# Stepwise mutation of a minibinder against a DUF5642 domain-containing protein from Williamsia

Target sequence: MTAWRSIASLVVCLGALTACTDEGNSPMVTNDEAHKQIITRFQELADGLSWPGATLTVELPGLPNSEQTPNPAPCNGNDDDPDQPYRWQFAMWVLLPADTDAARARTTTADALTAAGWTVTTSGRGVIDGTGFDGYTVNVLANPDTVPVSISSPCFPKTQLDRAMQWPRTITGQP

Starting minibinder sequence: SEFEKLLKEFDEAIKKHKGQDSSEAQEKLVDLVEYVKKNKTKEEAKKIAKELKKKAKNFANMKFLIETLKKKAQ

Structure prediction before any mutation:
């Protein structure tokens, strides 16, 4: 067994990581994998939050027009290319317990993301940006009274896009 | 003006990230929204919210923050 074959395997892994910086060479996934992985990543986040029964939801009670919808977005940011790849983006609210400070809950969220395997950075204003799981990204916006979490997949071919995919309305953390 | 400066910074951030979610674009949007809530009339805030929704159409997280301009501007 030659060291060259082992080195080549490591180089391929590193090359895949660096390929995420090239708009045309992002790791490809499928529509179904993106859907499944985003839901799994949200479930792991909910499981890692520090209070019992922690819940992620698409809509905040008592706040009209808060509904988050799944967003199939063009990877190039431009709708003019009919063949461009797409990604799924999906956002959920961390449902805050009564009297919970949103900034503290956002810190707890960052800790849960880190524990789940995301590489996170936090800006001076408290916006969380993370990467992980071979090309997935997560963002947490720094709202004063809410904690929205967005997860985006790598790109997949437009021909695979299934706009009728069902997405959960709630995800509850498991002990 | 301060509004024009903040709007330009948001535009540059969303262009840099090709309209995708990023902490840079989100941070600029927060600054812009806070400025508008403090410094613009209700009617101005509603008009600004409509324009920001066009710019942020591909962002999953930003839509709600922009919507707060419309509710505040009641």
């Amino acid at each position: 067994m030659t060291a060259w074959r082992s080195i080549a395997s490591l180089v391929v892994c590193l090359g895949a990581l660096t390929a995420c910086t090239d708009e045309g060479n992002s790791p490809m996934v499928t529509n179904d994998e993106a859907h499944k992985q985003i839901i799994t990543r949200f479930q792991e986040l909910a499981d890692g939050l520090s209070w019992p029964g922690a819940t992620l939801t698409v809509e905040l009670p008592g706040l009209p027009n808060s509904e988050q919808t799944p967003n199939p977005a063009p990877c190039n940011g431009n709708d003019d290319d009919p063949d461009q790849p797409y990604r799924w983006q999906f956002a959920m609210w961390v449902l805050l317990p009564a009297d919970t400070d949103a900034a503290r809950a956002r810190t707890t969220t960052a800790d849960a993301l880190t524990a789940a395997g995301w590489t996170v950075t936090t800006s001076g204003r408290g916006v969380i940006d993370g990467t992980g799981f071979d090309g997935y990204t997560v963002n947490v916006l720094a709202n004063p009274d809410t904690v929205p979490v967005s997860i985006s997949s790598p790109c997949f071919p437009k021909t695979q896009l299934d706009r009728a995919m069902q997405w959960p309305r709630t995800i509850t953390g498991q002990p | 003006s301060e509004f024009e400066k903040l709007l330009k910074e948001f535009d540059e951030a969303i262009k840099k990230h090709k309209g995708q979610d990023s902490s840079e674009a989100q941070e600029k949007l927060v600054d812009l929204v806070e400025y508008v809530k403090k410094n613009k009339t209700k009617e101005e805030a509603k008009k600004i919210a409509k324009e920001l929704k066009k710019k942020a159409k591909n962002f999953a997280n930003m839509k709600f923050l922009i919507e707060t301009l419309k509710k505040k501007a009641q």

The target is a DUF5642 domain-containing protein from Williamsia, or possibly one domain of it. The site spans strands carrying target N71, Q89, V127, N139 and S150, and loops carrying N76, R125 and L141. The 74-residue binder meets it mainly through helix 2, helix 4 and the loop preceding each. All structures here are computed, and every verdict on binding derives from a predicted assessment of the interface rather than a measurement. Each step mutates the current lead, the best design up to that point.

Step 1. Swapping in S22Y is predicted to make a weaker binder. Binder S22 lies in the loop before helix 2 and only grazes target N139. With tyrosine, the complex cannot be placed reliably, so crowding by the ring is only a conjecture.

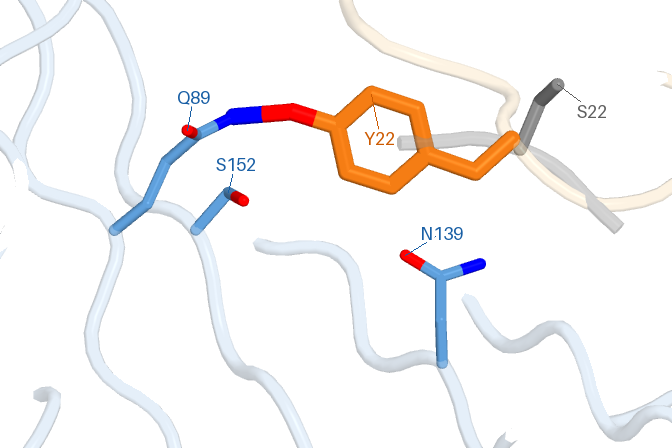
S22Y with target Q89, N139 and S152, showing the old side chain in gray, the new in orange and target residues in blue. These views use one predicted model apiece and draw its polar contacts as dashes; the discussion ignores those that don't recur across predictions.

Step 2. F59L is expected to leave binding about as it is. In the binder loop before helix 4, F59 brushes target N71, while leucine finds no stable partner. Its neighbors lose packing against target P74 and Q89, apparently at little cost. The starting design remains the current lead.

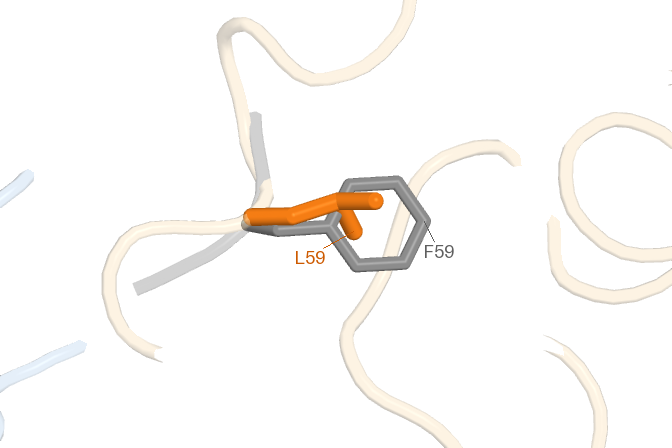
F59L, with no target residue near enough to be drawn.

Step 3. Were the binder to take on Q26S, predicted binding would hardly change. On helix 2, glutamine rests against target N139 and L141, which the shorter serine scarcely reaches. Binder V30 also leaves target R125, but a new backbone hydrogen bond from binder A60 to target Q89 may compensate. The mutation is not kept.

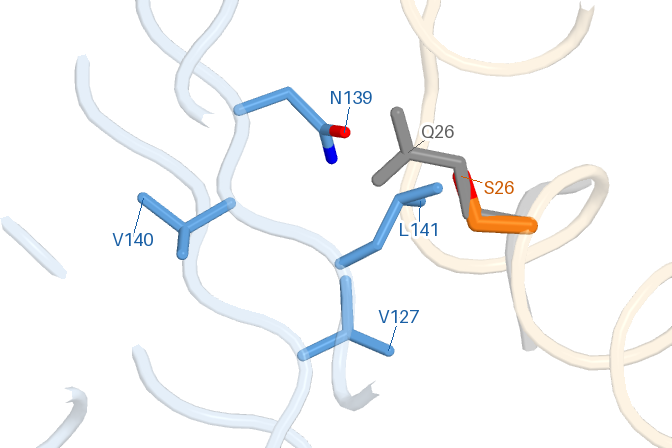
Q26S with target V127, N139, V140 and L141.

Step 4. With K18N+D21P+S22V, predicted binding deteriorates against the current lead. In the original binder loop, K18 lies against target N76 and D21 hydrogen-bonds to target S150. Proline lacks that polar side chain and restricts the backbone, but the mutant has no trustworthy modeled arrangement, and no single mutation can be blamed.

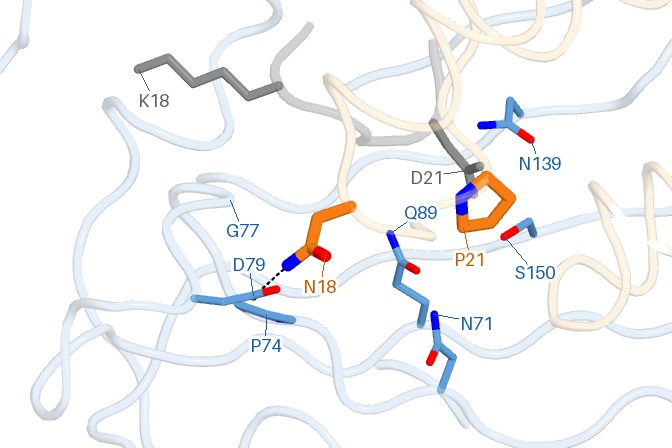
D21P and K18N with target residues including G77, Q89, N139 and S150.

Step 5. Given N58Y, binding is expected to improve, and the mutant becomes the current lead. This binder loop position keeps its backbone hydrogen bond to target N71 and its packing against A73 and P74. It adds a backbone hydrogen bond to target Q89, along with packing and a hydrogen bond at target D79. The ring plausibly covers the nonpolar alanine and proline better than a small amide does.

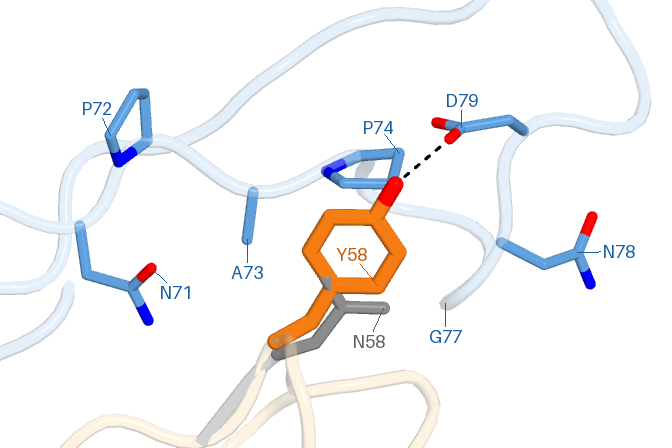
N58Y with target residues including N71, A73, P74 and D79.

Step 6. When S22Y+Q26V+E34W is modeled, the complex is greatly destabilized. In the current lead, binder Q26 hydrogen-bonds to target N139 and binder E34 forms a salt bridge with target R125. Valine and tryptophan cannot reproduce those interactions, and S22Y is already unfavorable alone. Without a dependable structure for the mutant, the explanation stays tentative.

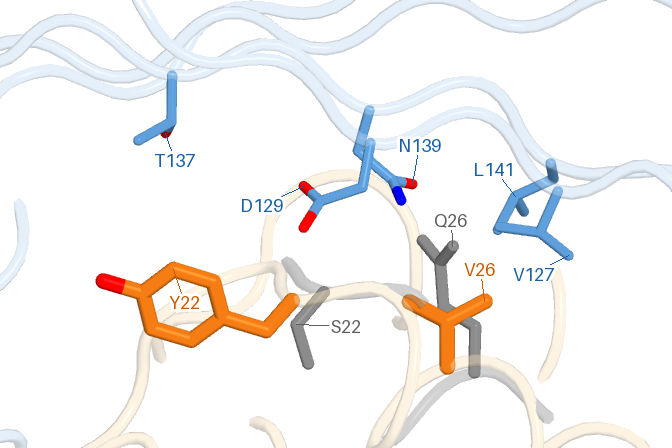
Q26V and S22Y with target V127, D129, T137, N139 and L141.

Step 7. Swapping in Q26L+V30Q+N61S leaves a binder predicted to be weaker. Binder N61, in the loop before helix 4, hydrogen-bonds to both the backbone and side chain of target N139, whereas serine merely leans on target L141. Binder L26 also forfeits a hydrogen bond to N139, and binder Q30 hardly reaches target R125. Stripping N139 of polar partners is a plausible cause, though the mutations are not separated.

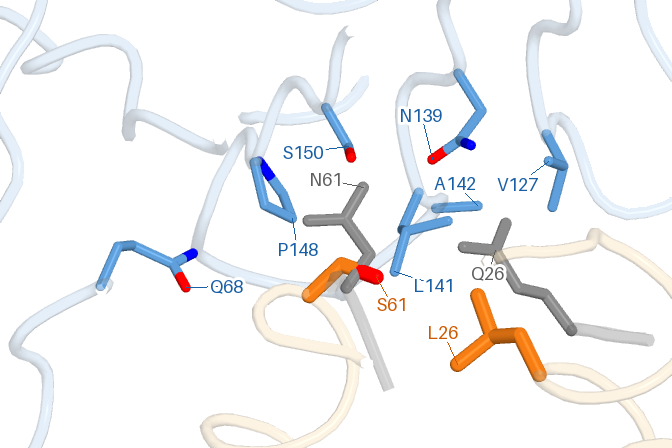
N61S and Q26L with target residues including V127, N139, L141 and P148.

Step 8. A60M is expected to leave binding essentially unchanged, and is not adopted. Alanine in this binder loop only skims the target, while methionine settles against target N71, Q89, F90, A91 and S150. Binder N61 meanwhile trades packing at target S150 for L141. The contacts do not explain why the added surface brings no benefit.

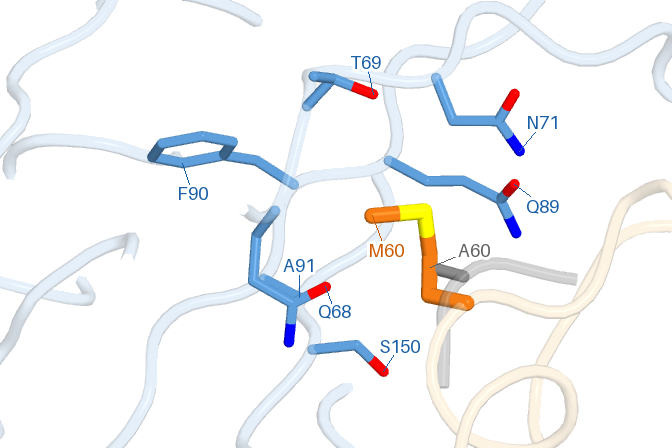
A60M with target residues including N71, Q89, F90, A91 and S150.

Step 9. Were the binder to take on E27R+Y58A+A60L, the predicted result would be weaker binding. On helix 2, E27 hydrogen-bonds to target S123 and the backbone of G124 and R125. Arginine, a donor replacing an acceptor, exchanges those bonds for a salt bridge with target D129. Binder A58 retains none of the tyrosine's contacts, while binder L60 meets target S66 and Q68. The losses appear to outweigh the gains.

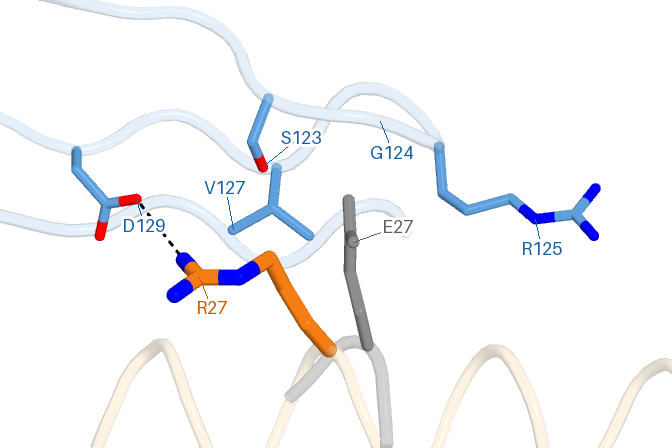
E27R with target S123, G124, R125, V127 and D129.

Step 10. With Q26E+L65Y+K71Y, predicted binding improves greatly, and all three mutations enter the current lead. Binder E26 preserves the glutamine's contacts with target V127, N139 and L141. On helix 4, Y65 sits against target L141, which leucine only grazes, and binder Y71, near the chain end, brushes target N65 instead of L63. Binder K18 gains contact with target G77. These modest changes neither account for so large a gain nor identify its source.

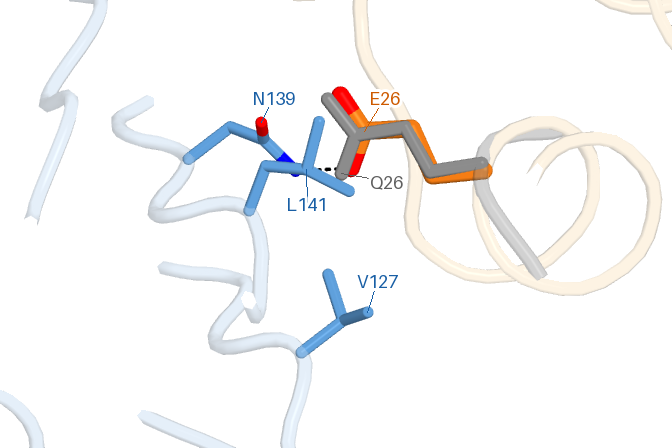
Q26E with target V127, N139 and L141.

Step 11. Given V30I, the prediction is for improved binding, and the mutation is carried forward. On helix 2, isoleucine maintains valine's packing against target R125 and also reaches target L141. One extra carbon probably closes a small nonpolar gap while preserving the branched shape.

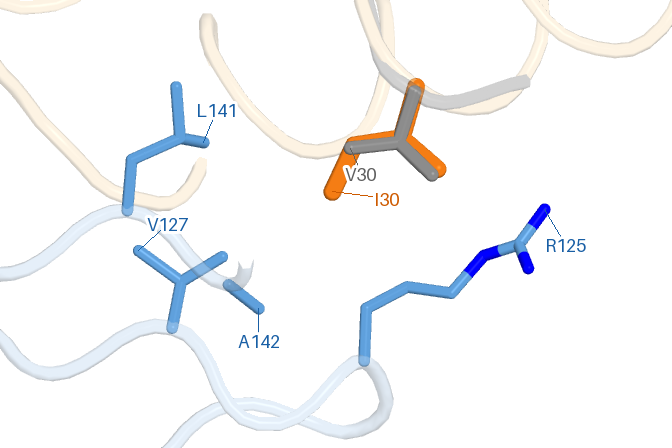
V30I with target R125, V127, L141 and A142.

Step 12. When D21P+N61A+Y65L is modeled, the complex is strongly destabilized. Binder P21 gives up hydrogen bonds to target Q89 and S150, binder A61 those to target N139 and P148, and binder L65 the contact with target N143. Losing polar attachments in both binder loops seems the likeliest cause, although this step cannot apportion the effect.

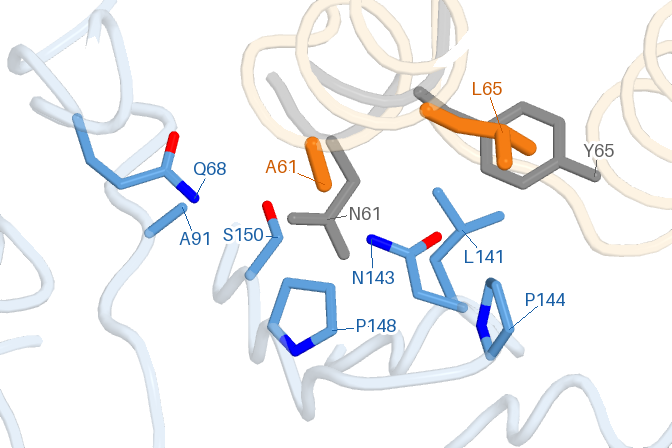
N61A and Y65L with target residues including L141, N143, P148 and S150.

Step 13. Swapping in K18Y is predicted to make a much weaker binder. Tyrosine still lies against target N76 and G77, but the position's backbone hydrogen bond to target R87 disappears. Binder G19 loses its bond to target Q89, and binder Q20 leaves target R87 and T137 for the backbone of P74. The ring appears to displace the loop, a cost that new contacts elsewhere fail to repay.

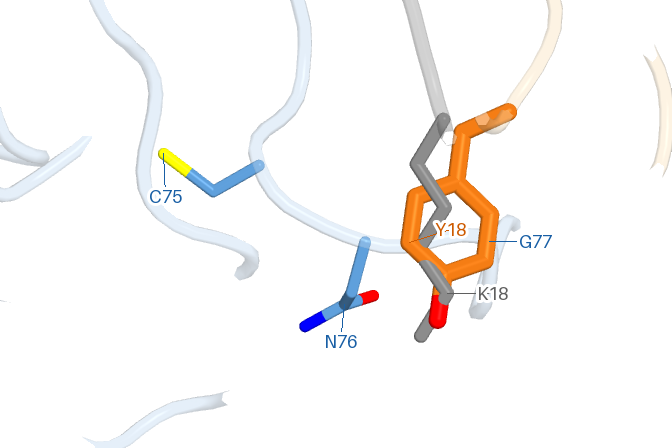
K18Y with target C75, N76 and G77.

Step 14. K18L+D21E+S22N is expected to weaken binding. Binder E21 keeps the hydrogen bond to target S150, and binder N22 stays peripheral, but binder L18 only skims the target loop around N76. Backbone hydrogen bonds from binder positions 18, 19 and 21 to target R87 and Q89 vanish, as does that from binder Y58 to target N71. This again suggests a poorly seated loop.

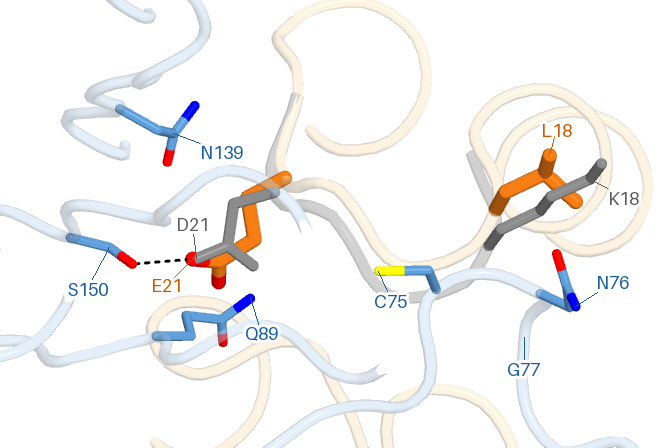
K18L and D21E with target residues including N76, G77, Q89 and S150.

Step 15. Were the binder to take on N61D, the predicted result would be a large loss of binding. Asparagine hydrogen-bonds to the backbone of target N139 and P148 and to the N139 side chain, while the similarly shaped aspartate makes only glancing contacts. The likely reason is that a carboxylate cannot donate hydrogen bonds to backbone carbonyls and is costly to remove from water.

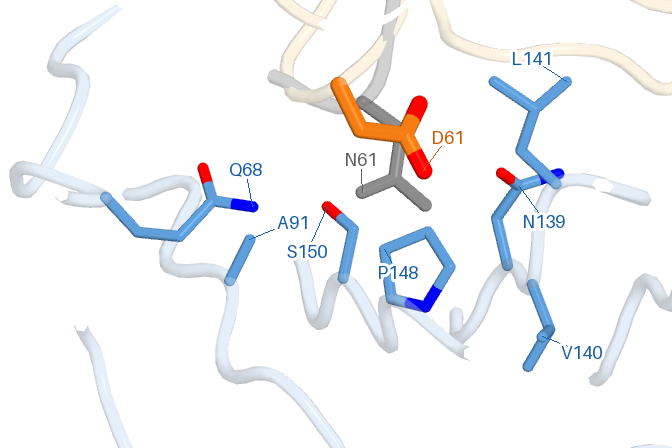
N61D with target residues including N139, L141, P148 and S150.

Step 16. With Y65L, predicted binding holds steady, and the current lead keeps its tyrosine. Leucine loses target N143 but still rests on target L141, which may be all this helix 4 position needs. The reversion suggests that Y65 is not required to sustain the gain of step 10, at least with binder I30 present.

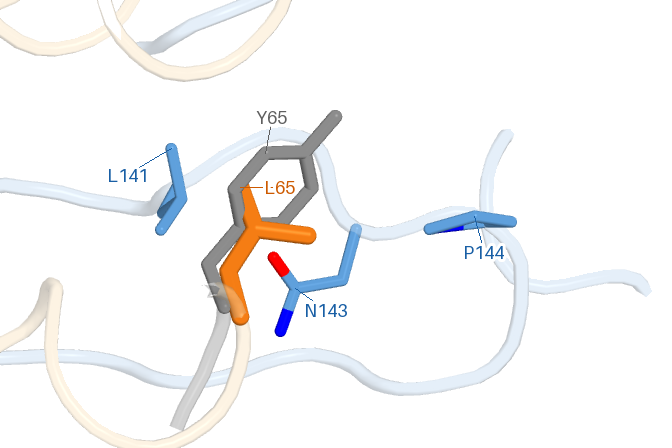
Y65L with target L141, N143 and P144.

Step 17. Given F64G, binding is expected to be roughly unaltered, and the mutation is not kept. On helix 4, phenylalanine nestles among target L63, N65, S66 and W93, whereas glycine scarcely meets W93. Binder N61 and Y65 gain packing against target S150 and P144, respectively, but the contacts do not clearly explain why a whole ring is dispensable.

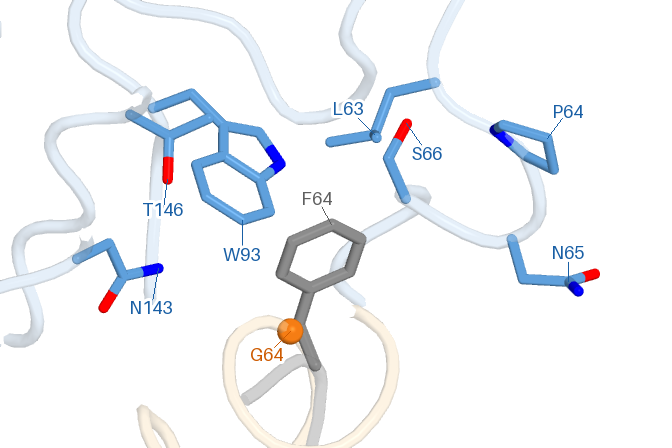
F64G with target residues including L63, N65, S66 and W93.

Step 18. When Q20K+S22T+N61I is modeled, the complex is severely destabilized. Binder I61 fits against target L141, P148 and S150 but makes none of the asparagine's hydrogen bonds. Binder K20 loses the bond to target T137 and brings a positive charge near target R87, while binder T22 remains marginal. Both the missing bonds and the repulsion may contribute.

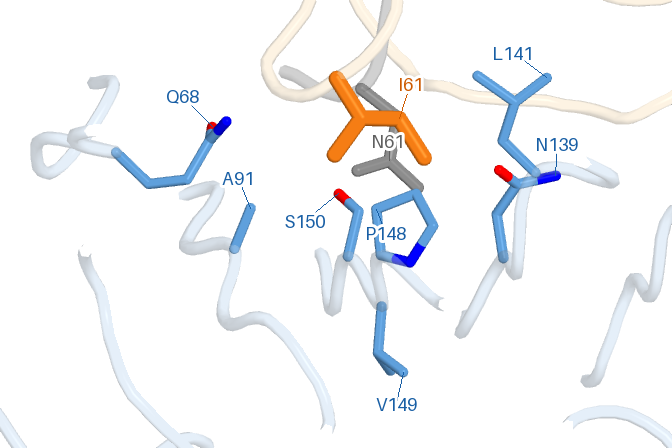
N61I with target residues including N139, L141, P148 and S150.

The best design overall emerges at step 11 and carries Q26E+V30I+N58Y+L65Y+K71Y. It is predicted to bind far better than the starting design, and its interface is modeled with confidence.

Final sequence: SEFEKLLKEFDEAIKKHKGQDSSEAEEKLIDLVEYVKKNKTKEEAKKIAKELKKKAKYFANMKFYIETLKYKAQ

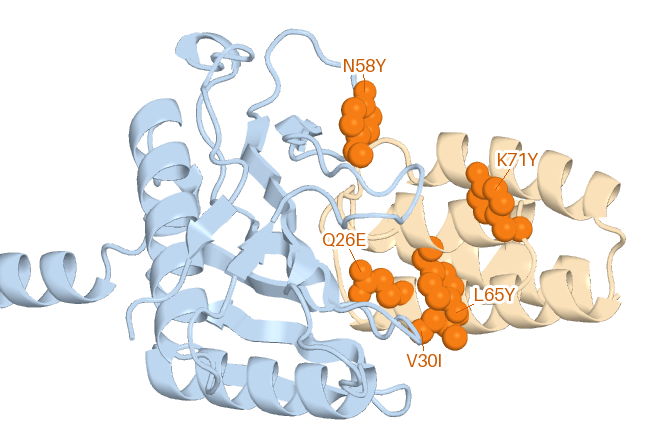
The final complex, with the target in pale blue, the binder in pale orange and side chains that differ from the start as orange spheres.

The predictions favor a binder held by hydrogen bonds from two loops. The clearest preference is for asparagine at binder position 61, whose amide engages target N139 and P148. Aspartate alone is very damaging there, and serine, alanine and isoleucine each occur in unfavorable combinations. Binder residues 18 to 21 do best with their original lysine, glycine, glutamine and aspartate, bonded to target R87, Q89, T137 and S150. Tyrosine is best avoided at binder positions 18 and 22, and proline at 21 is suspect, though never tried alone.

Elsewhere, the predictions favor tyrosine at binder position 58, over target A73 and P74, and isoleucine at 30, against target R125 and L141. Acidic binder residues E27, D31 and E34 surround R125 and seem worth preserving, although none is tested singly. Binder E26, Y65 and Y71 are favored as a group, with leucine serving about equally at 65. Added bulk at binder position 60 brings no predicted gain, and the rings at 59 and 64 are each dispensable, so packing appears to pay only at particular positions, and is a poor exchange for the loops' hydrogen bonds.